A glycine, the one residue with no side chain, lay among the nonpolar groups of a helical surface on the Sigma D regulator from Oceanospirillales. This surface was the target for a 66-residue minibinder. Every structure described here was computed, and every effect on binding was a prediction rather than a measurement.

Target sequence, possibly a single domain of the protein: MLEKCNSAKERWGGVHKMIDGWLNERQQLIVQFCNLTASRPLDPDAAPLAEQLQGFCQVMMDYCSAGHFEIYEQLVAEAREFDDGGVEYASAVVPKLDALTGKCVDFNDRYDGSCTLEQLGKLPADLSLLGEILEERFQLEDQLIERLHTIHRETVTD

Starting binder sequence: SSRRMSDEEIEEALEEAIEYLRENGISPDVLKIAEELLEKLENGEFTPMDRTNAGMVLDSFFKYVQ

Structure prediction before any mutation:
């Protein structure tokens, strides 16, 4: 009995640590997004726009990949153990996250590398739209984490 | 985010977030961004993109701060 409770607490804690690491990547993504969309600094040591944009795209794609290939799978596996409707919830939400990832990939394909001056002229509008995409994504991810993981905190610590 | 905060609500939330970040000495990049957003808001220079950036900062980093 006691070993079973400690084992469940350890598994929940391991997933929680993984989520914390992923949300730290989200923080870095938001910082880089804000730096791309802020007024241009006059700092001569700032990296060129093309380099900043490539770095941003790399962080964004790493974040999305970690979600799809690591985090969502762990959340679903944990939710399956509790058998409380979380797997069904995830089946409704994950396809929406897939669609938003497709839009992030489209942005990456346009800006991860050489692009024409015409394409760069569209960057402000594309960043504005990307901001809306990222906000929706983060809200869905937070709902998924809450429903599949966070609500079980008290259950495993009791 | 479909939730729209008033400029006054954003100002209060940024002030609280900045105070928290300064007191705890964490996330200097986020602190700098929050300070710049607050300055723009106070100076009447707050753009629609600044509003999006503030929303991301507040919703993702400080949703429990108020």
């Amino acid at each position: 009995m006691l070993e079973k409770c400690n084992s469940a607490k350890e598994r929940w804690g391991g997933v929680h640590k993984m989520i914390d690491g992923w949300l730290n990547e989200r923080q870095q993504l938001i910082v880089q997004f804000c730096n791309l969309t802020a007024s241009r600094p006059l700092d001569p040591d700032a990296a060129p726009l093309a380099e900043q944009l490539q770095g941003f795209c790399q962080v964004m794609m790493d974040y999305c990949s970690a979600g799809h290939f690591e985090i969502y799978e762990q959340l679903v596996a944990e939710a399956r153990e509790f058998d409380d409707g979380g797997v069904e919830y995830a089946s409704a939400v994950v396809p929406k996250l897939d669609a938003l990832t497709g839009k992030c990939v489209d942005f990456n394909d346009r800006y991860d590398g050489s692009c024409t001056l015409e394409q760069l002229g569209k960057l402000p509008a594309d960043l504005s739209l990307l901001g809306e995409i990222l906000e929706e994504r983060f809200q869905l991810e937070d709902q998924l984490i809450e429903r599949l993981h966070t609500i079980h905190r008290e259950t495993v610590t009791d | 985010s479909s939730r729209r905060m008033s400029d006054e609500e954003i100002e209060e939330a940024l002030e609280e977030a900045i105070e928290y970040l300064r007191e705890n000495g964490i996330s200097p990049d986020v602190l700098k961004i929050a300070e710049e957003l607050l300055e723009k808001l106070e100076n009447g220079e707050f753009t629609p993109m600044d509003r999006t950036n503030a929303g991301m900062v507040l919703d993702s980093f400080f949703k429990y701060v108020q």

The glycine, Gly131, shared the target site with Ile30, Phe33 and Leu134, and with polar residues including Gln27, Thr37, Glu135 and Asp142. The binder approached with its second and third helices. Each variant carried one binder mutation and was compared with the parent sequence, the best design up to that point.

## Met56Val

Met56, in the binder's third helix, lay against target Ile30, Phe33, Gly131, Leu134 and Glu135. When Met56Val was introduced, predicted binding was greatly weakened, and no reliable bound arrangement emerged. Valine is short, branches near the backbone and is less suited to helices, so it probably could not fill the space that methionine reached.

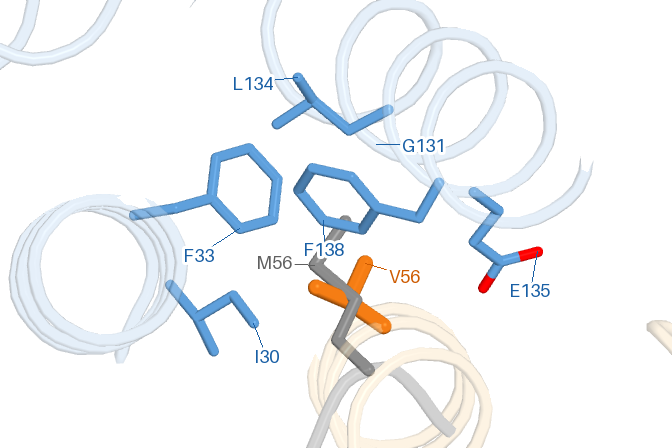
Met56Val with target Ile30, Phe33, Gly131, Leu134, Glu135 and Phe138; in the close-ups, the old side chain is gray, the new one orange and target residues blue. Here and below, any dashes link polar atoms that lie close in one sampled model; the discussion ignores those that don't recur across predictions.

## Asn53Gln

Asn53, one helical turn away, touched target Cys34 and hydrogen-bonded to Thr37. With Asn53Gln, the binder's engagement was expected to be impaired. Glutamine kept both interactions and also reached target Phe33, so the contacts did not explain the decline.

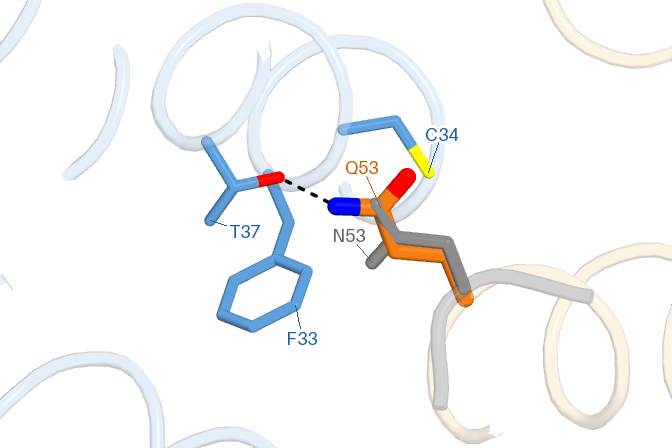
Asn53Gln with target Phe33, Cys34 and Thr37.

## Asn53Phe

Asn53Phe placed an aromatic ring at the same position, beside target Cys34 and Thr37. Predicted affinity fell sharply, and the binder could not be placed with confidence. The rigid, bulky ring may have fitted poorly, and it could not replace the hydrogen bond to Thr37.

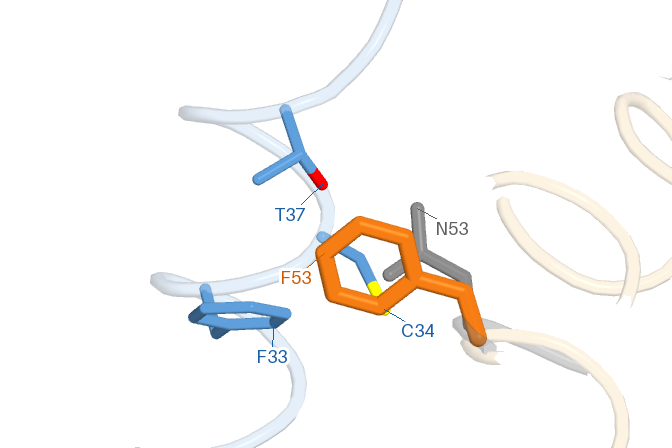
Asn53Phe, laid onto the parent's pose, with target Phe33, Cys34 and Thr37.

## Asp29Pro

Asp29, early in the second helix, rested on target Val31. Introducing Asp29Pro weakened binding in the model. Proline only grazed Val31, and binder Ser27 lost its hydrogen bond to target Gln27, while binder Glu36 and Lys40 found target Leu42 and Ser39, respectively. The constrained proline backbone may have altered how this helix sat.

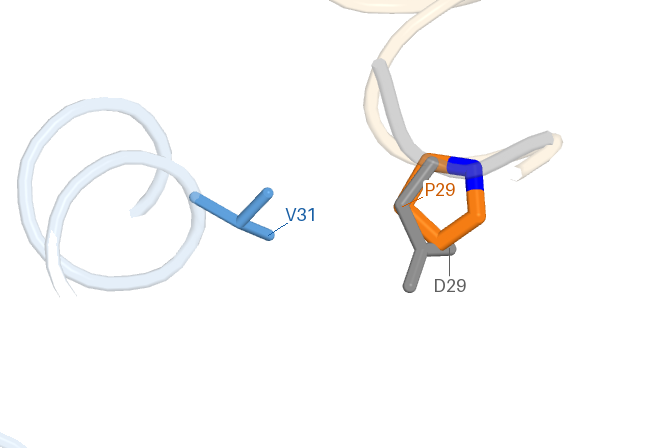
Asp29Pro with target Val31.

## Gly55Ser

Gly55, in the third helix, made only marginal contact with target Glu135. Once the binder took on Gly55Ser, its engagement was predicted to be enhanced. The new hydroxyl hydrogen-bonded to Glu135, and binder Ser60 replaced Ser27 as a partner of target Gln27. Serine plausibly helped by offering the carboxylate a donor and by steadying the helix. The mutation joined the parent sequence.

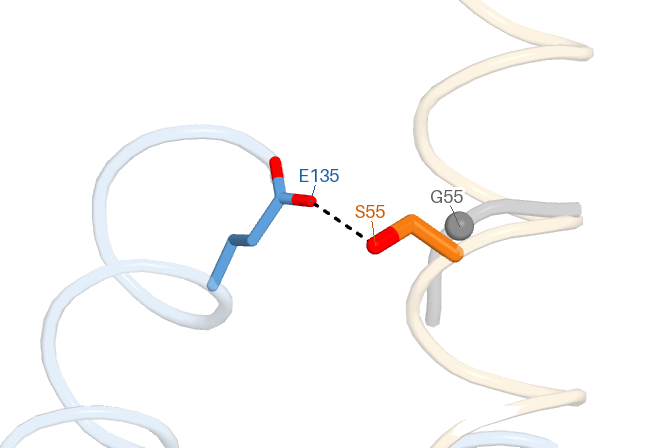
Gly55Ser with target Glu135.

## Asn53Met

Asn53Met exchanged the amide that touched target Cys34 and bonded to Thr37 for a flexible, nonpolar chain. Computed affinity was reduced. Methionine lay against target Phe33, Cys34 and Thr37 without a hydrogen bond, and the binder shifted. Its Met49 and Phe61 gained contacts, but Val30 and Ser60 lost theirs with target Gln27, and Lys63 no longer packed against target Asp142. The added nonpolar contact apparently did not repay this rearrangement.

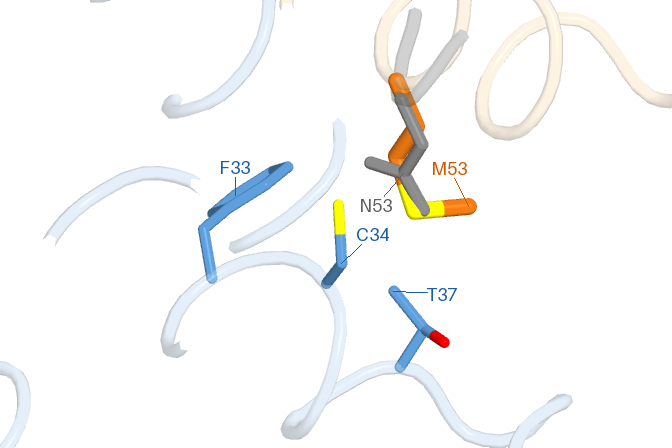
Asn53Met with target Phe33, Cys34 and Thr37.

## Lys32Ala

Lys32, in the second helix, had no consistent partner on the target. When Lys32Ala entered the parent sequence, predicted binding was weakened. Alanine had no such partner either, leaving the result unexplained by contacts. An effect on the binder's own structure or charge was possible.

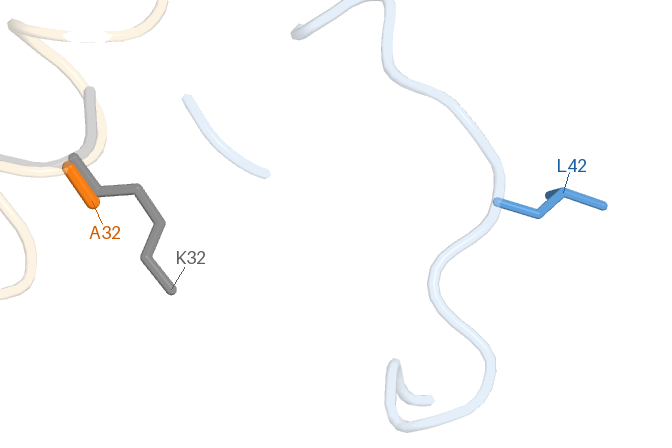
Lys32Ala with target Leu42.

## Ser60Asp

Ser60, in the third helix, hydrogen-bonded to target Gln27. With Ser60Asp, engagement was expected to be enhanced. Aspartate kept that bond and also touched target Ile30. Its carboxylate may have been a better acceptor for the glutamine amide. The mutation was carried forward.

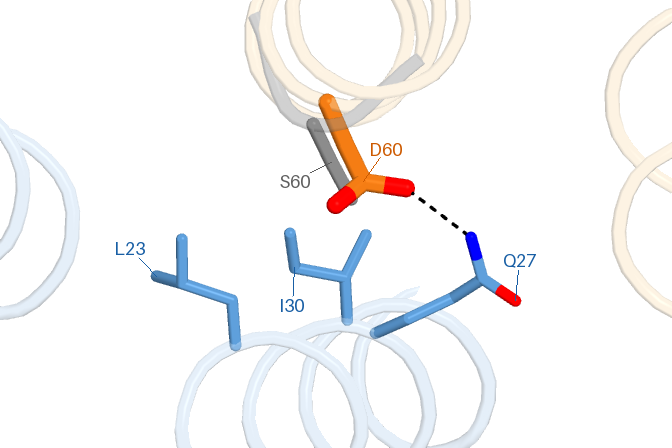
Ser60Asp with target Leu23, Gln27 and Ile30.

## Lys63Arg

Lys63, further along that helix, packed against target Asp142 and formed a salt bridge with it, close to the like-charged target Arg26. After Lys63Arg, predicted affinity improved. Arginine retained the bridge, remained near Arg26 and now lay against target Leu23. Its longer, flat-ended side chain probably combined charge pairing with useful packing, and it was kept.

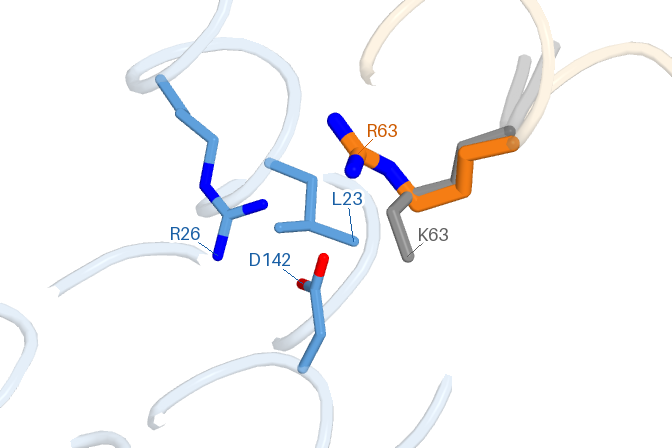
Lys63Arg with target Leu23, Arg26 and Asp142.

## Asp59Arg

Asp59, also in the third helix, made no lasting contact with the target. When Asp59Arg was introduced, modelled binding improved. Arginine stretched across target Phe138 and Gln139 and formed a salt bridge with Asp142, apparently outweighing its proximity to target Arg26.

Elsewhere, binder Thr52 packed against target Glu135, Met56 reached target Phe138, and Arg63 drew away from target Arg26 and hydrogen-bonded to Asn24. Binder Asp60 lost its contact with target Ile30. Reversing the charge near the acidic Glu135 and Asp142 was a likely source of the gain, and this variant became the parent sequence.

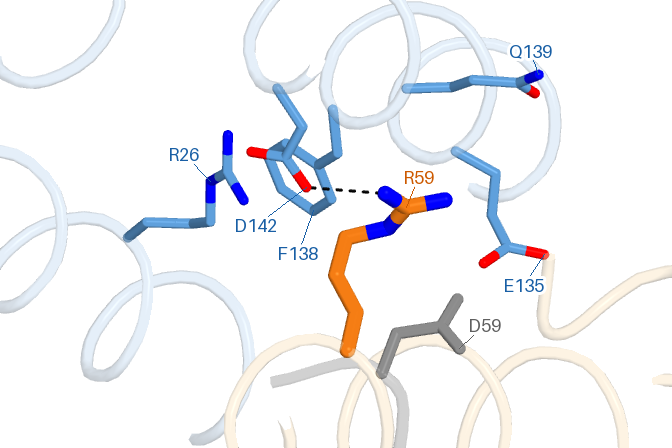
Asp59Arg with target Arg26, Glu135, Phe138, Gln139 and Asp142.

## Arg59Glu

Arg59Glu replaced the arginine that spanned target Phe138, Gln139 and Asp142. The binder's engagement was predicted to be impaired. Glutamate, like the original aspartate, found no stable partner. Binder Asp60 regained target Ile30, but Ser27, Met56 and Arg63 lost their links to target Gln27, Phe138 and Asn24, respectively. The two acids together suggested that this position favored a long, positive side chain.

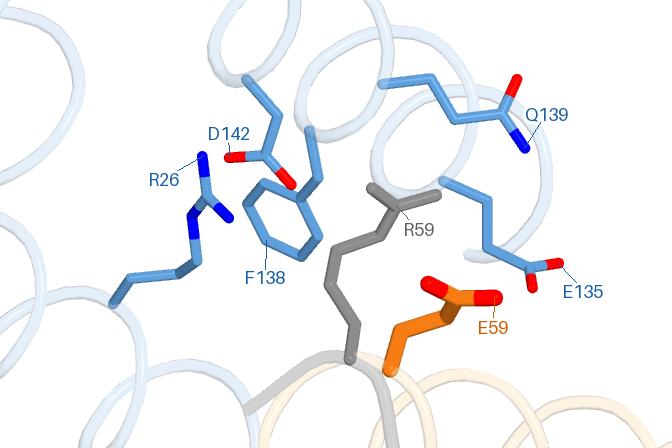
Arg59Glu with target Arg26, Glu135, Phe138, Gln139 and Asp142.

## Ile33Leu

Binder Ile33, in the second helix, lay against target Val31 and Cys34. Computed affinity after Ile33Leu was about the same. Leucine covered the same residues, suggesting that nonpolar bulk mattered more than the position of the branch. The parent sequence kept isoleucine.

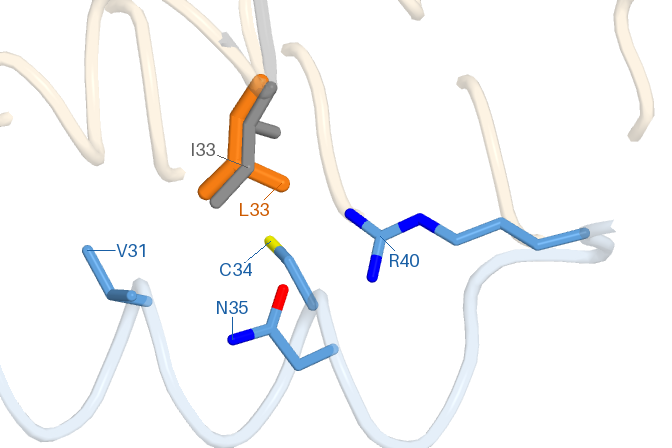
Ile33Leu with target Val31, Cys34, Asn35 and Arg40.

## Met49Ile

Met49, early in the third helix, touched target Phe33, Thr37 and Ser128. Introducing Met49Ile left predicted binding essentially unchanged. Isoleucine lost Ser128 but kept Phe33 and Thr37, which were presumably the more useful contacts. The mutation was not adopted.

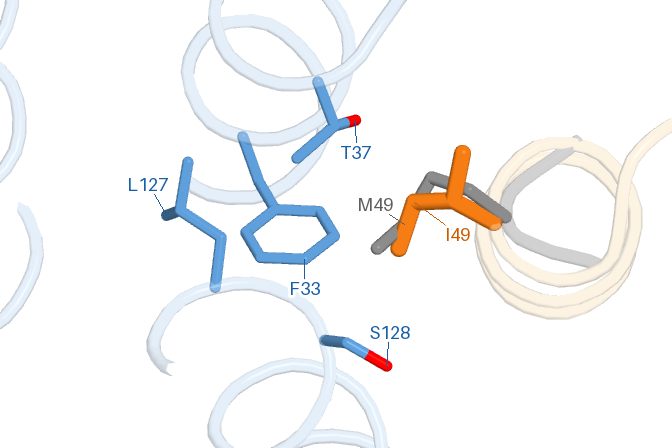
Met49Ile with target Phe33, Thr37, Leu127 and Ser128.

## Asp29Glu

Asp29Glu lengthened the acidic side chain that rested on target Val31. Engagement was expected to be preserved. Glutamate made the same contact and, unlike proline, probably left the backbone undisturbed. Aspartate stayed in the parent sequence.

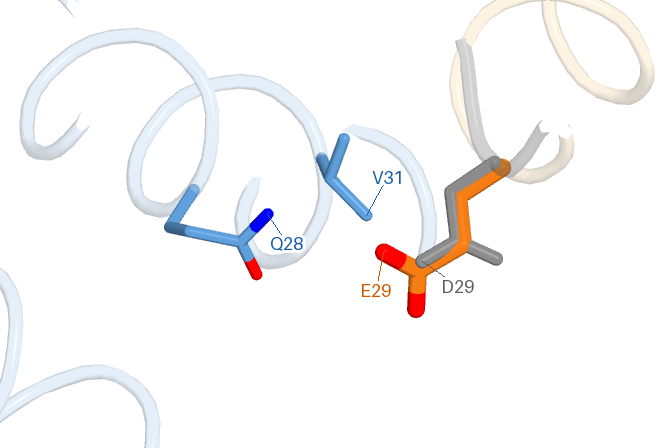
Asp29Glu with target Gln28 and Val31.

## Met56Gln

Met56 now contacted target Ile30, Phe33, Gly131, Leu134, Glu135 and Phe138. After Met56Gln, predicted affinity was reduced. Glutamine held Ile30, Phe33 and Phe138 but lost the others. Although close to methionine in length, it presented an amide to a largely nonpolar surface. Taken with valine, this implied a need for both reach and hydrophobicity.

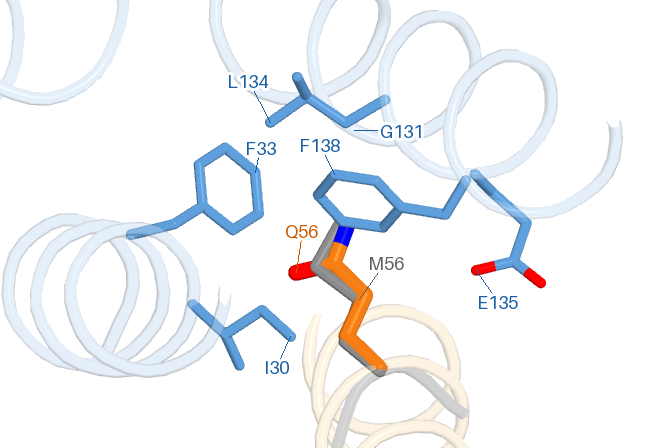
Met56Gln with target Ile30, Phe33, Gly131, Leu134, Glu135 and Phe138.

## Asn53Lys

Asn53 still touched target Cys34 and hydrogen-bonded to Thr37. When Asn53Lys was introduced, modelled binding was essentially unchanged. Lysine packed against both residues and bonded to the side chain and backbone of Thr37. Around target Glu135, binder Ser55 gained packing, Met56 a backbone hydrogen bond and Arg59 a salt bridge, while Thr52 lost contact.

Length alone therefore seemed not to be the obstacle at this position. A flexible donor could substitute for asparagine, although glutamine had shown that bonding to Thr37 was not sufficient. Asparagine was retained.

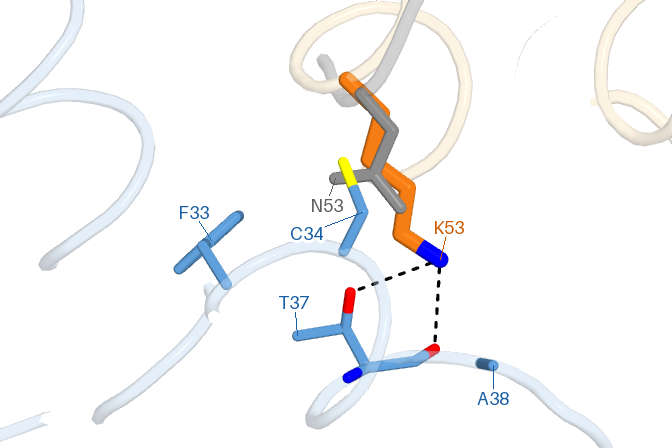
Asn53Lys with target Phe33, Cys34, Thr37 and Ala38.

## Ile26Leu

Binder Ile26, in the loop before the second helix, had no persistent target contact. With Ile26Leu, engagement was predicted to be preserved. Leucine likewise stayed clear of the target, as suited a conservative exchange away from the interface, and the parent sequence stood.

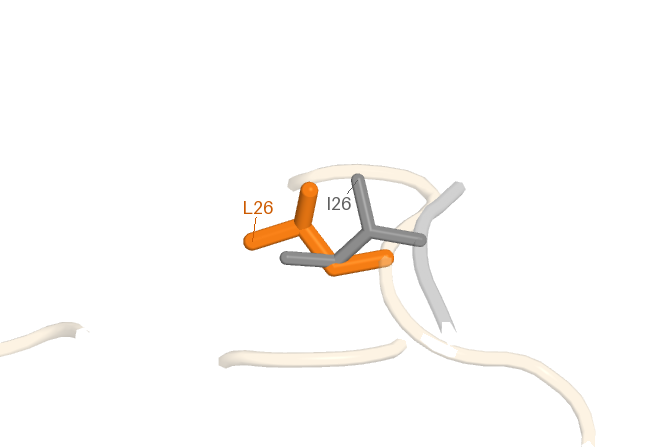
Ile26Leu, with no target residue close enough to be drawn.

## Thr52Phe

Thr52, in the third helix, sat against target Gly131 and Glu135. Predicted affinity after Thr52Phe was greatly reduced. The ring lost both contacts and lay on target Glu132 instead, while binder Met56 lost Glu135. Glycine lets a partner helix approach closely, and phenylalanine was probably too large for that gap.

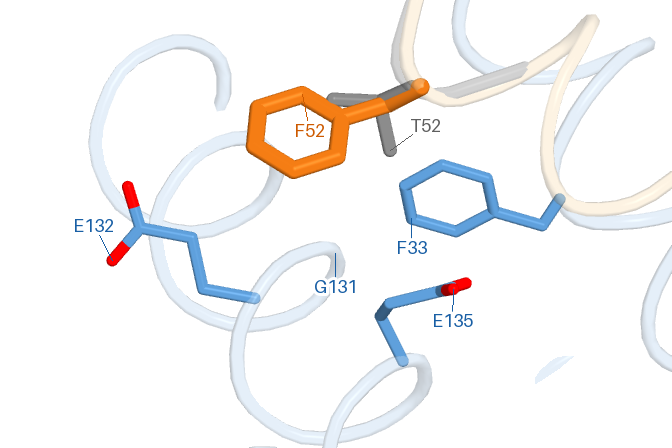
Thr52Phe with target Phe33, Gly131, Glu132 and Glu135.

## What the target favored

The best design carried Gly55Ser/Asp59Arg/Ser60Asp/Lys63Arg, all in the third helix. Its interface was modelled with confidence, and its predicted binding was far better than that of the starting design.

Final binder sequence: SSRRMSDEEIEEALEEAIEYLRENGISPDVLKIAEELLEKLENGEFTPMDRTNASMVLRDFFRYVQ

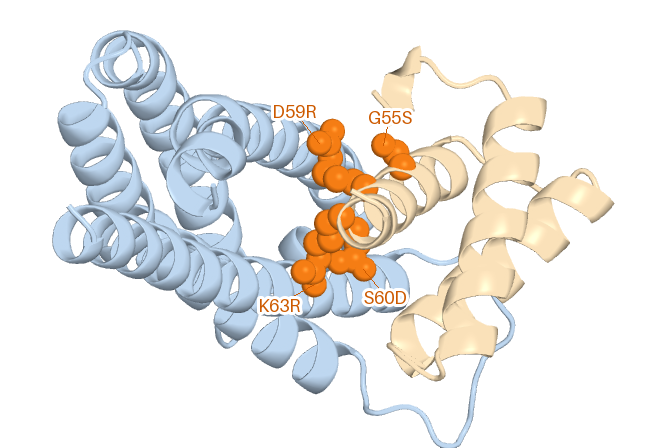
The final complex, with the target in pale blue, the binder in pale orange and side chains that differ from the start as orange spheres.

The predictions favored a long, nonpolar side chain at binder position 56, filling the surface formed by target Ile30, Phe33, Gly131, Leu134 and Phe138, beside a compact residue at position 52 over Gly131. Position 53 did best with asparagine or lysine bonding to target Thr37. Nonpolar contacts at positions 33 and 49 tolerated conservative exchanges, and position 29 accepted either acid.

Around this center, the predictions favored a small hydrogen-bond donor at position 55 for target Glu135, and aspartate at position 60 for target Gln27, which binder Ser27, Val30 and Tyr64 also contacted. Arginine was preferred at both 59 and 63. In the final complex, the former paired with target Asp142 and the latter met target Leu23 and Asn24.

The predictions disfavored aromatic rings at 52 and 53, glutamine or methionine at 53, short or polar replacements at 56, acids at 59 and proline at 29. They also favored keeping binder Lys32 over alanine, even though it had no regular contact with the target.